Minibinder variants against Pediococcus dihydrofolate reductase

The surface that this minibinder covered on Pediococcus dihydrofolate reductase was a patchwork of loops and helices. It took in a loop near the N terminus and the helix that follows it, a second helical stretch with its adjoining loop, and a loop near the C terminus. Prolines and other nonpolar side chains lay among arginines and exposed backbone groups. All structures and binding effects described here were predicted by computation, and none was measured in an experiment.

Target sequence: MITMIWAEDDRHGIGRQQSIPWHIPDDMAFFRQTTLDHSVIMGRKTFESIGRPLPRRTNLVLTHHPEHLPSEVRGFSSYEELLASLTKTEKHFVIGGSAVYHKLMPVADELLITKVTGDFQCDVFAPVVDKQKFTLQEERPGKSVPGVPDHVFQQWIRRN

Starting binder, 63 residues: MNEAIFREAEELLRTGRAVLPENESRFSQLMIQAKNIAFRDPSWRPRRLRVHRAALQAFIFRD

Structure prediction before any mutation:
């Protein structure tokens, strides 16, 4: 099962100048709880941004130079090789960046999207969800905290 | 003023207090302010990256 997970603003923005322009503890807790003890799939720039492997997750990284990765990280130089390595009975979470989200959208079974209220002047964007291919299955409000951006959590499921 | 924003964020992270519920509003504001400083002035981007990674340690890498 392949799930994509991201947070986006009102304009589908996910980043600005190689950074996430918001800080939302409720979303960070959701991300951790959702991905913990599963595999995570990311591009090289996302891996470099986090600076080390995510603990208690199998880290899979797409890079032209897998030999440069720490030994506890599984590197892949092609999307085809990475996809061939995935077990069908386990959960696999795509955690970014934009290029990886766009490339892997055709094989995603589920989208977990946090909708962050506002325009954060992003320069990097998530794919727009095709409603003919995905159904919004669930939406719930995030925790409201003064001074923290408002957000909702969405679950989208691929149509058969 | 910029230095004070980064210093307070860094202190909350260093002391483990950034994740405490009473600091949630203030820490989120500091992080957004620090990011906005670095968006406007690239000389702050290395320090913003260090604060970002420390925040990942506190919020994502915890067991």
């Amino acid at each position: 099962m392949i799930t994509m997970i991201w947070a986006e603003d009102d304009r589908h923005g996910i980043g600005r100048q190689q950074s996430i322009p918001w800080h939302i503890p409720d979303d960070m807790a959701f991300f951790r709880q959702t991905t913990l003890d599963h595999s995570v799939i990311m591009g090289r720039k996302t891996f470099e941004s986090i600076g080390r492997p995510l603990p208690r997750r199998t880290n899979l990284v797409l890079t032209h130079h897998p030999e440069h990765l720490p030994s506890e990280v599984r590197g892949f130089s092609s999307y085809e090789e990475l996809l061939a390595s995935l077990t069908k009975t386990e959960k696999h979470f795509v955690i970014g960046g934009s290029a990886v989200y766009h490339k892997l959208m055709p094989v995603a079974d589920e989208l977990l999207i946090t909708k962050v209220t506002g325009d954060f002047q992003c320069d990097v964007f998530a794919p727009v969800v095709d409603k003919q291919k995905f159904t919004l299955q669930e939406e719930r409000p995030g925790k409201s905290v003064p001074g923290v951006p408002d957000h909702v959590f969405q679950q989208w499921i691929r149509r058969n | 003023m910029n230095e004070a924003i980064f210093r307070e964020a860094e202190e909350l992270l260093r002391t483990g207090r950034a994740v405490l519920p009473e600091n949630e509003s203030r820490f989120s504001q500091l992080m957004i302010q620090a990011k906005n400083i670095a968006f406007r002035d690239p000389s702050w981007r290395p320090r913003r990256l260090r604060v970002h990674r420390a925040a990942l340690q506190a919020f994502i890498f915890r067991d």

The binder met the target mainly through its second and third helices. Helix 2 ran along the target's loop from R16 to H23 and also reached the loop from K143 to P149. Helix 3 and the short tail after it faced target M28, F31 and R32 and the stretch from E48 to R57. Each mutant was made from the running best, initially the starting binder, and compared with it.

The mutant L49F underperformed in silico. In helix 3, the binder's leucine had only grazed target S49, and the phenylalanine did little more, brushing target Q18 and S49. Elsewhere, binder R48 and H52 gained contacts, while binder I32 lost its packing on target W22 and binder F39 lost target P21. The larger ring may have shifted the interface without finding a surface of its own.

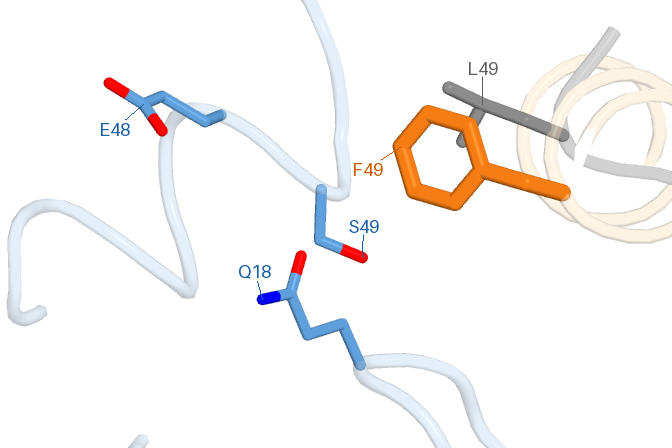
L49F beside target Q18, E48 and S49, with the old side chain in gray, the new one in orange and target residues in blue. Throughout, dashed lines are the polar contacts of just the one model drawn; some don't hold up in repeat predictions, and the text doesn't count them.

F39R left predicted binding about the same, and the starting binder was kept. The phenylalanine in helix 2 had rested against target R16, Q17, S19 and P21, whereas the arginine reached only R16. Binder K35 also let go of target I20, but binder R48 and H52 formed hydrogen bonds to that residue's backbone, which may have offset the losses.

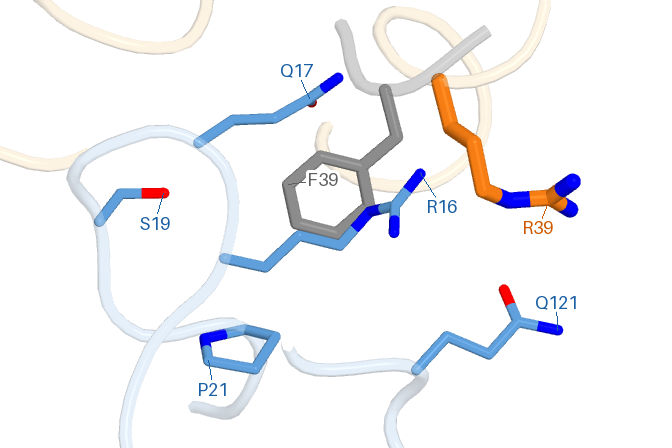
F39R with target R16, Q17, S19, P21 and Q121.

R53Q came out ahead in the prediction and became the running best. The arginine in helix 3 had hydrogen-bonded to the backbone of target E48 and lain against G51; the glutamine bonded to the backbone of target S49 instead. A shorter, neutral side chain plausibly suited this stretch because it could still pair with the backbone without bringing positive charge near target R52.

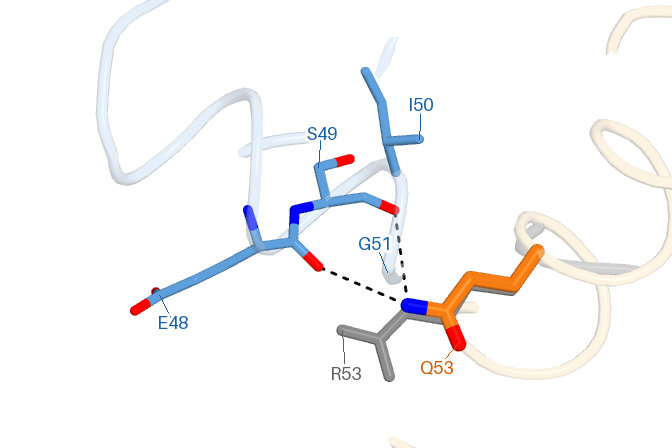
R53Q with target E48, S49, I50 and G51.

On the R53Q background, F39A was predicted to weaken binding. Alanine gave up the ring's packing on target R16, Q17, S19 and P21, along with a hydrogen bond from the binder's backbone to Q17. Binder R45 lost its bond to Q17 too. A new bond from binder N36 to target R16 was apparently too little to make up for uncovering the loop.

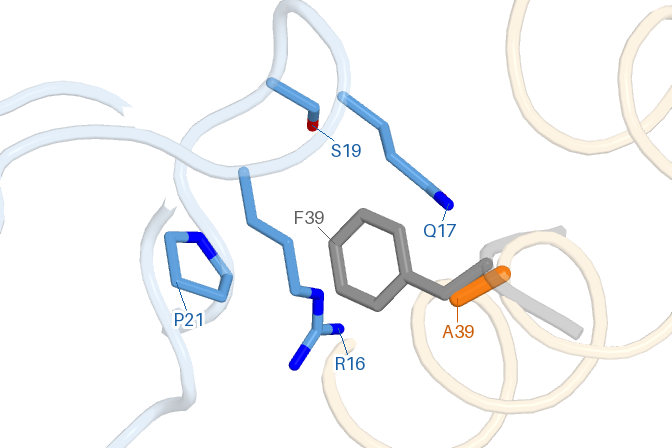
F39A with target R16, Q17, S19 and P21.

F39R, now combined with R53Q, came out far behind in the prediction. The arginine packed against target R16 and Q17 but placed its positive charge close to that of R16, and binder R45 lost its hydrogen bond to Q17. Repulsion was a likely cause. That close approach of charges had not appeared when the same mutation was neutral earlier, so its cost seemed to depend on how the side chain settled in each background.

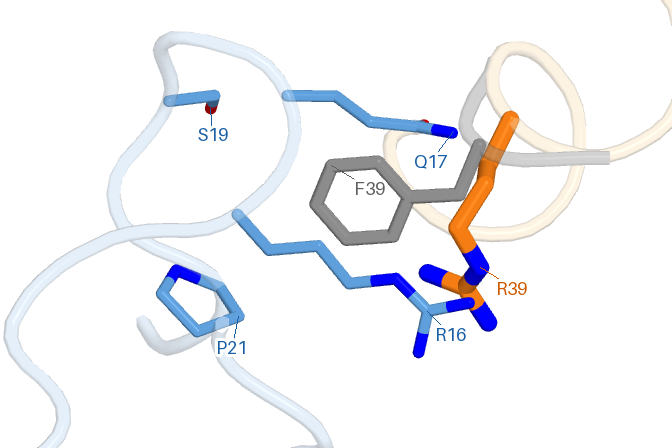
F39R on the R53Q background, with target R16, Q17, S19 and P21.

Predicted affinity fell with F61W, in the tail after helix 3. Tryptophan kept the phenylalanine's contacts with target I50, R52, L54 and P55 and added a hydrogen bond to the backbone of target P53. The contacts alone did not explain the decline, although the bulkier ring may have been harder to accommodate.

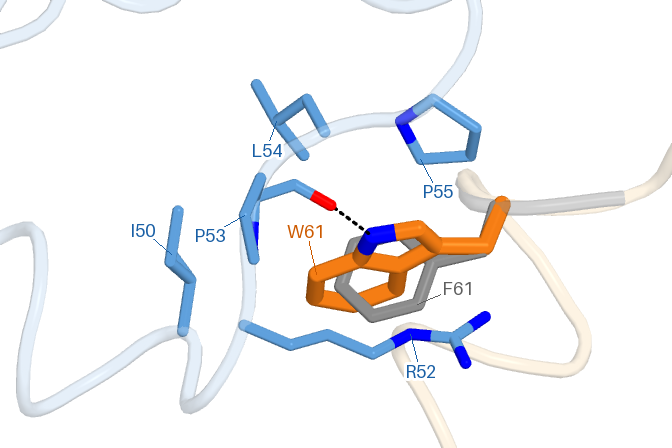
F61W with target I50, R52, P53, L54 and P55.

F59L underperformed by a wide margin in silico. From helix 3, the phenylalanine had spanned target H23, P25 and M28, and the leucine retained only M28. Binder S28 also lost its hydrogen bond to the backbone of target H23. This suggested that the reach and flat face of the ring were needed to bridge the target's loop and the neighboring helix.

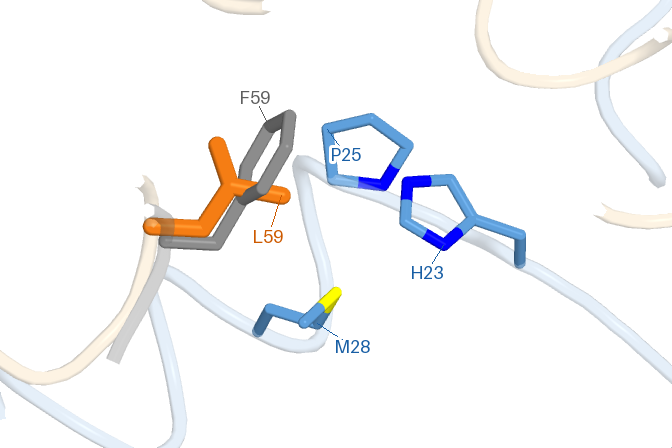
F59L with target H23, P25 and M28.

I32R was predicted to weaken binding severely. The isoleucine in helix 2 had sat against target W22 and P149, nonpolar residues from separate loops. The mutant could not be placed on the target with confidence, so its contacts were unknown. A long, charged side chain was presumably a poor match for this hydrophobic spot.

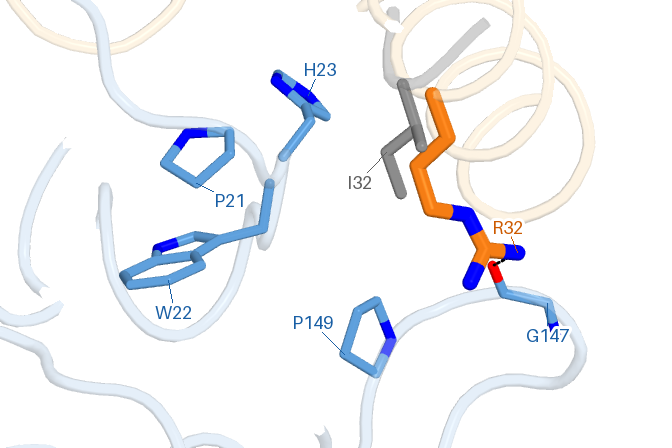
I32R with target P21, W22, H23, G147 and P149.

I60F made no appreciable difference to the prediction and was not carried forward. At the end of helix 3, both residues packed against target M28 and F31 and bonded through their backbone to target R57, and the ring additionally reached target L54. Binder R45 and R48 gained contacts while binder I32 and K35 lost some. The patch seemed to have room for a larger hydrophobic group without rewarding it.

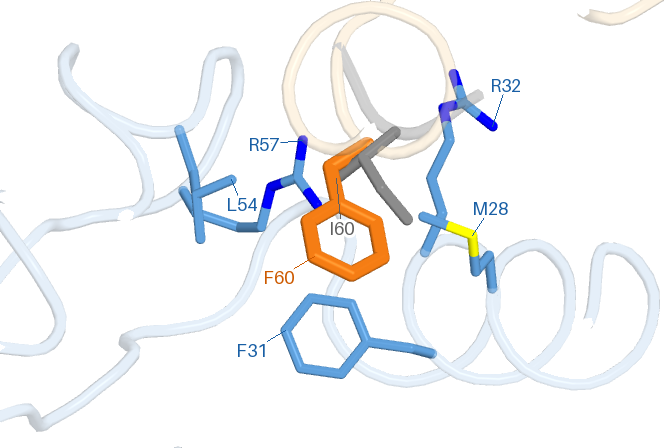
I60F with target M28, F31, R32, L54 and R57.

With F61A, predicted affinity rose sharply, making R53Q/F61A the running best. Alanine kept contact with target R52 and gave up I50, L54 and P55. Binder R48 gained hydrogen bonds to target S19 and the I20 backbone, and binder H52 settled against S19, while binder I32 and K35 lost target W22 and I20, respectively. Removing bulk may have let helix 3 seat more comfortably, consistent with the tryptophan result. Much the same rearrangement had accompanied I60F without benefit, however, so the contacts did not fully explain the gain.

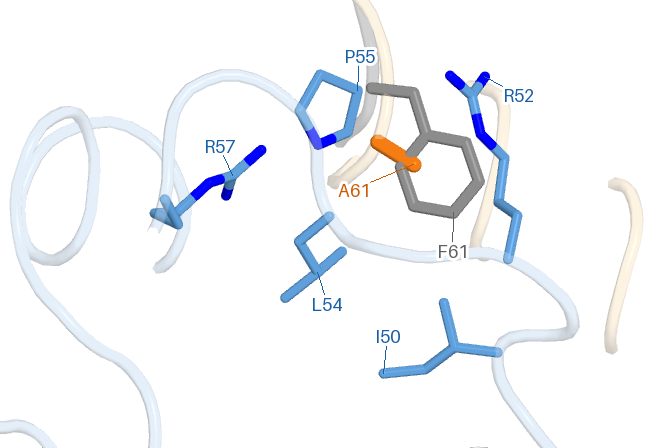
F61A with target I50, R52, L54, P55 and R57.

F59E came out behind the new running best in the prediction. Glutamate touched target M28 but not H23 or P25. Farther away, binder F39 slipped off target Q17 and P21, and the backbone of binder R62 lost its bond to target R32. A carboxylate was probably a poor substitute for a ring on this largely nonpolar surface.

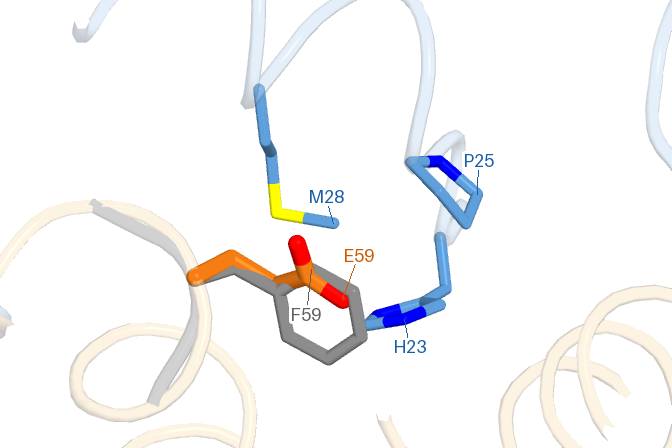
F59E with target H23, P25 and M28.

The helix 2 mutant M31H underperformed in silico. Histidine lay against target H23 just as methionine had, and the only contact lost was between binder F39 and target P21. That offered little explanation, though a flexible, nonpolar methionine may have fitted the target's ring better than a rigid, polar histidine.

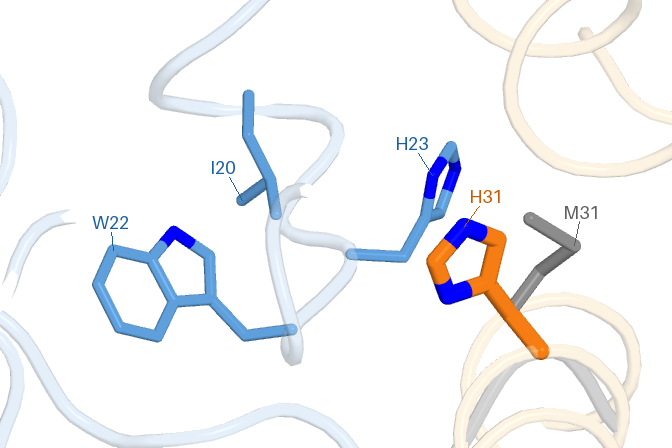
M31H with target I20, W22 and H23.

When F59L was made on the R53Q/F61A background, predicted affinity fell. Leucine again held target M28 while losing H23 and P25, and binder F39 lost target P21. The penalty was smaller than before, perhaps because binder S28 kept its hydrogen bond this time.

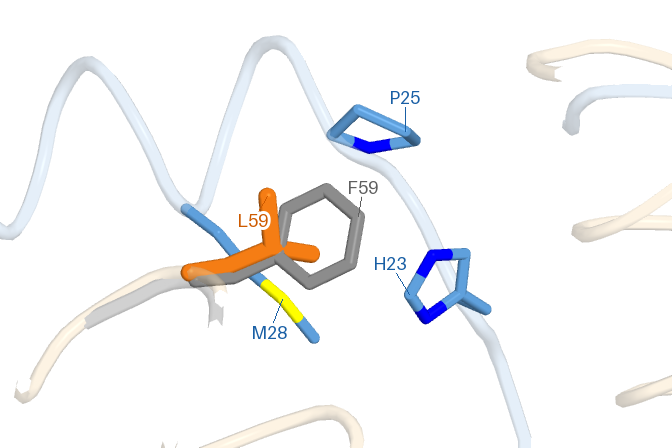
F59L on the R53Q/F61A background, with target H23, P25 and M28.

F59Y was predicted to weaken binding. Tyrosine preserved the packing on target H23, P25 and M28, but binder S28 lost contact with target V148. An aromatic ring alone therefore seemed insufficient. The added hydroxyl may have crowded the site or been costly to bury, leaving phenylalanine the best fit among the residues tried.

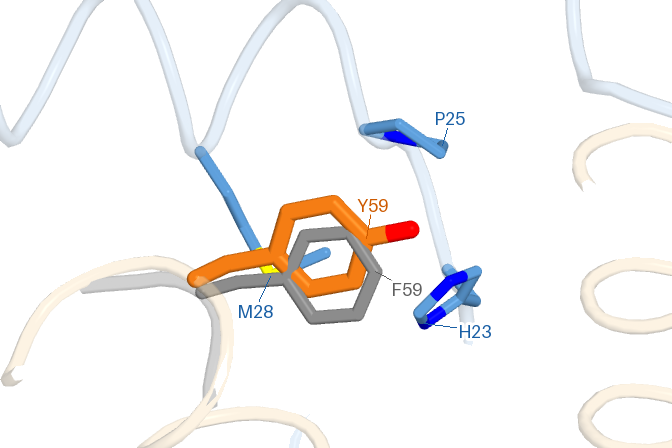
F59Y with target H23, P25 and M28.

R48Y finished about level with the running best in the prediction and was set aside. The arginine in helix 3 had hydrogen-bonded to target S19 and the backbone of I20, while tyrosine simply leaned on S19. Binder S28 also lost its bond to target H23 and its contact with V148. Either the ring's packing compensated, or these contacts contributed less than their presence implied.

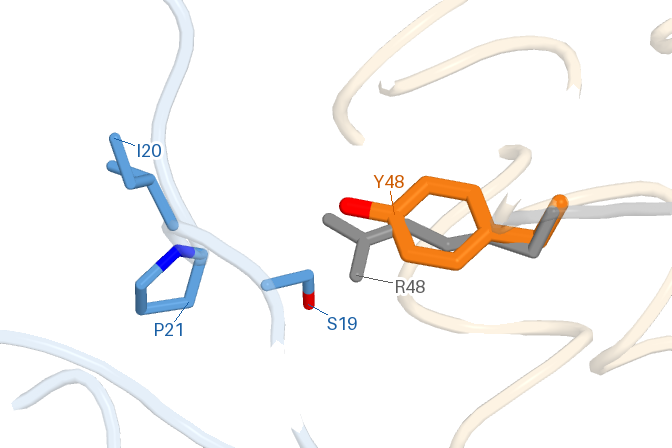
R48Y with target S19, I20 and P21.

Predicted affinity dropped steeply with S28L. The small serine in helix 2 had bonded to the backbone of target H23 and tucked against V148. No reliable binding arrangement emerged for the leucine mutant. Since R48Y had shed those same serine contacts at no clear cost, crowding by the larger side chain was a likelier cause than the missing hydrogen bond alone.

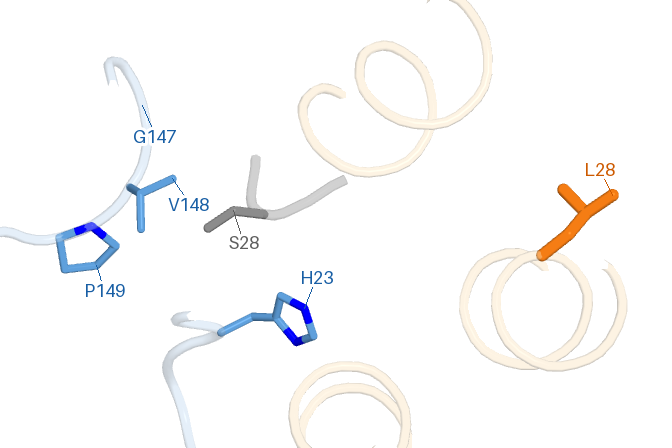
S28L laid onto the earlier design's pose, with target H23, G147, V148 and P149.

E24L left predicted affinity essentially unchanged, so the glutamate stayed. Leucine at this helix 2 position kept the contact with target P25 but gave up V145 and the salt bridge to K143, and binder S28 lost target V148. Salt bridges at a protein surface often contribute little because water competes for both partners, which may have been the case here.

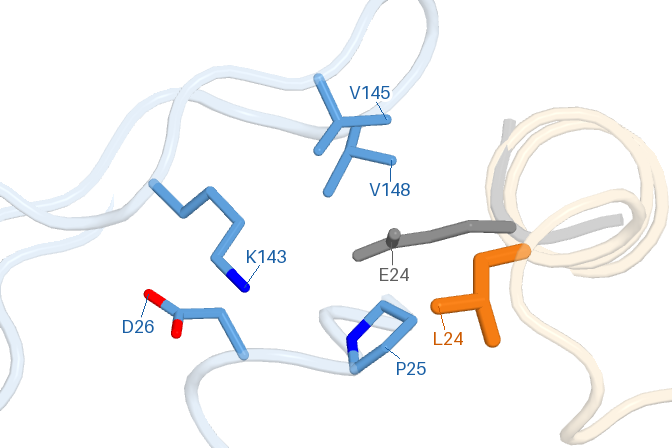
E24L with target P25, D26, K143, V145 and V148.

A61D underperformed heavily in silico. Where alanine had merely rested on target R52, aspartate formed a salt bridge with it and touched P55. Hydrophobic contacts were lost across the interface, however: binder I32 with target P149, binder F39 with target P21, and binder L56 with target I50. The new charge pair may have drawn the binder out of a better overall fit.

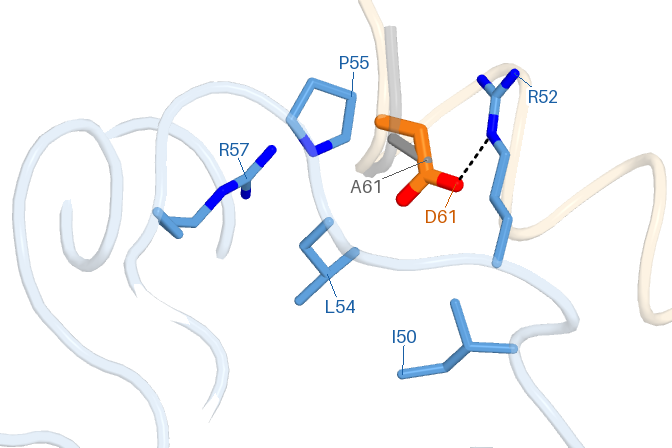
A61D with target I50, R52, L54, P55 and R57.

K35S was predicted to strengthen binding and was carried forward. In the running best, this helix 2 lysine had only packed against target P21. Serine kept that contact and hydrogen-bonded to target R16 through both side chain and backbone. Binder N36 also bonded to R16, and binder S28 and I32 gained packing on target H23 and W22, respectively, although binder F39 lost target Q17 and P21. Replacing a long, positive side chain with a small polar one probably let the target's arginine approach.

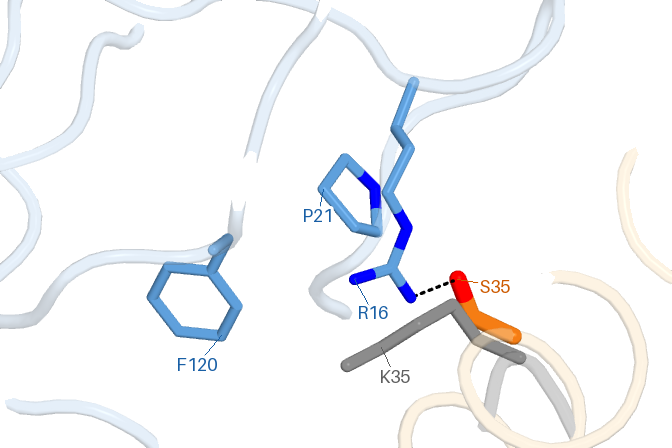
K35S with target R16, P21 and F120.

The best design overall was K35S/R53Q/F61A. It far outperformed the starting binder in silico, and its interface was predicted with confidence.

Final sequence: MNEAIFREAEELLRTGRAVLPENESRFSQLMIQASNIAFRDPSWRPRRLRVHQAALQAFIARD

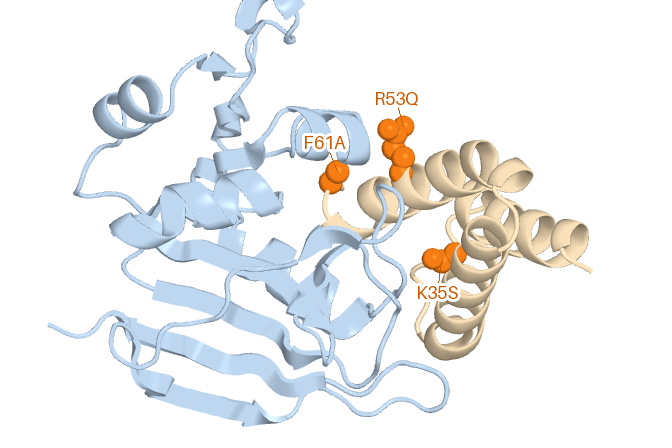
The whole final complex, with the target in pale blue, the binder in pale orange and the side chains of K35S/R53Q/F61A as orange spheres.

Taken together, the predictions favored a binder with closely fitted nonpolar side chains at a few positions. These were phenylalanine at binder position 59 across target H23, P25 and M28, isoleucine at 32 against target W22 and P149, methionine at 31 on target H23, and phenylalanine at 39 beside target R16. They favored small residues elsewhere on the binder: serine at 28 between target H23 and V148, serine at 35 next to target R16, and alanine at 61 against target R52. At binder position 53, a neutral glutamine bonding to the target's backbone was preferred to arginine. Binder positions 24, 48 and 60 each tolerated the one alternative tried.

The changes to avoid, according to the predictions, were added bulk at binder positions 28, 49 and 61, arginine at 32, an acidic residue at 59 or 61, and positive charge close to target R16. An extra hydrogen bond or salt bridge did not by itself raise predicted affinity, and each was best judged alongside what happened to the packing across the rest of the interface.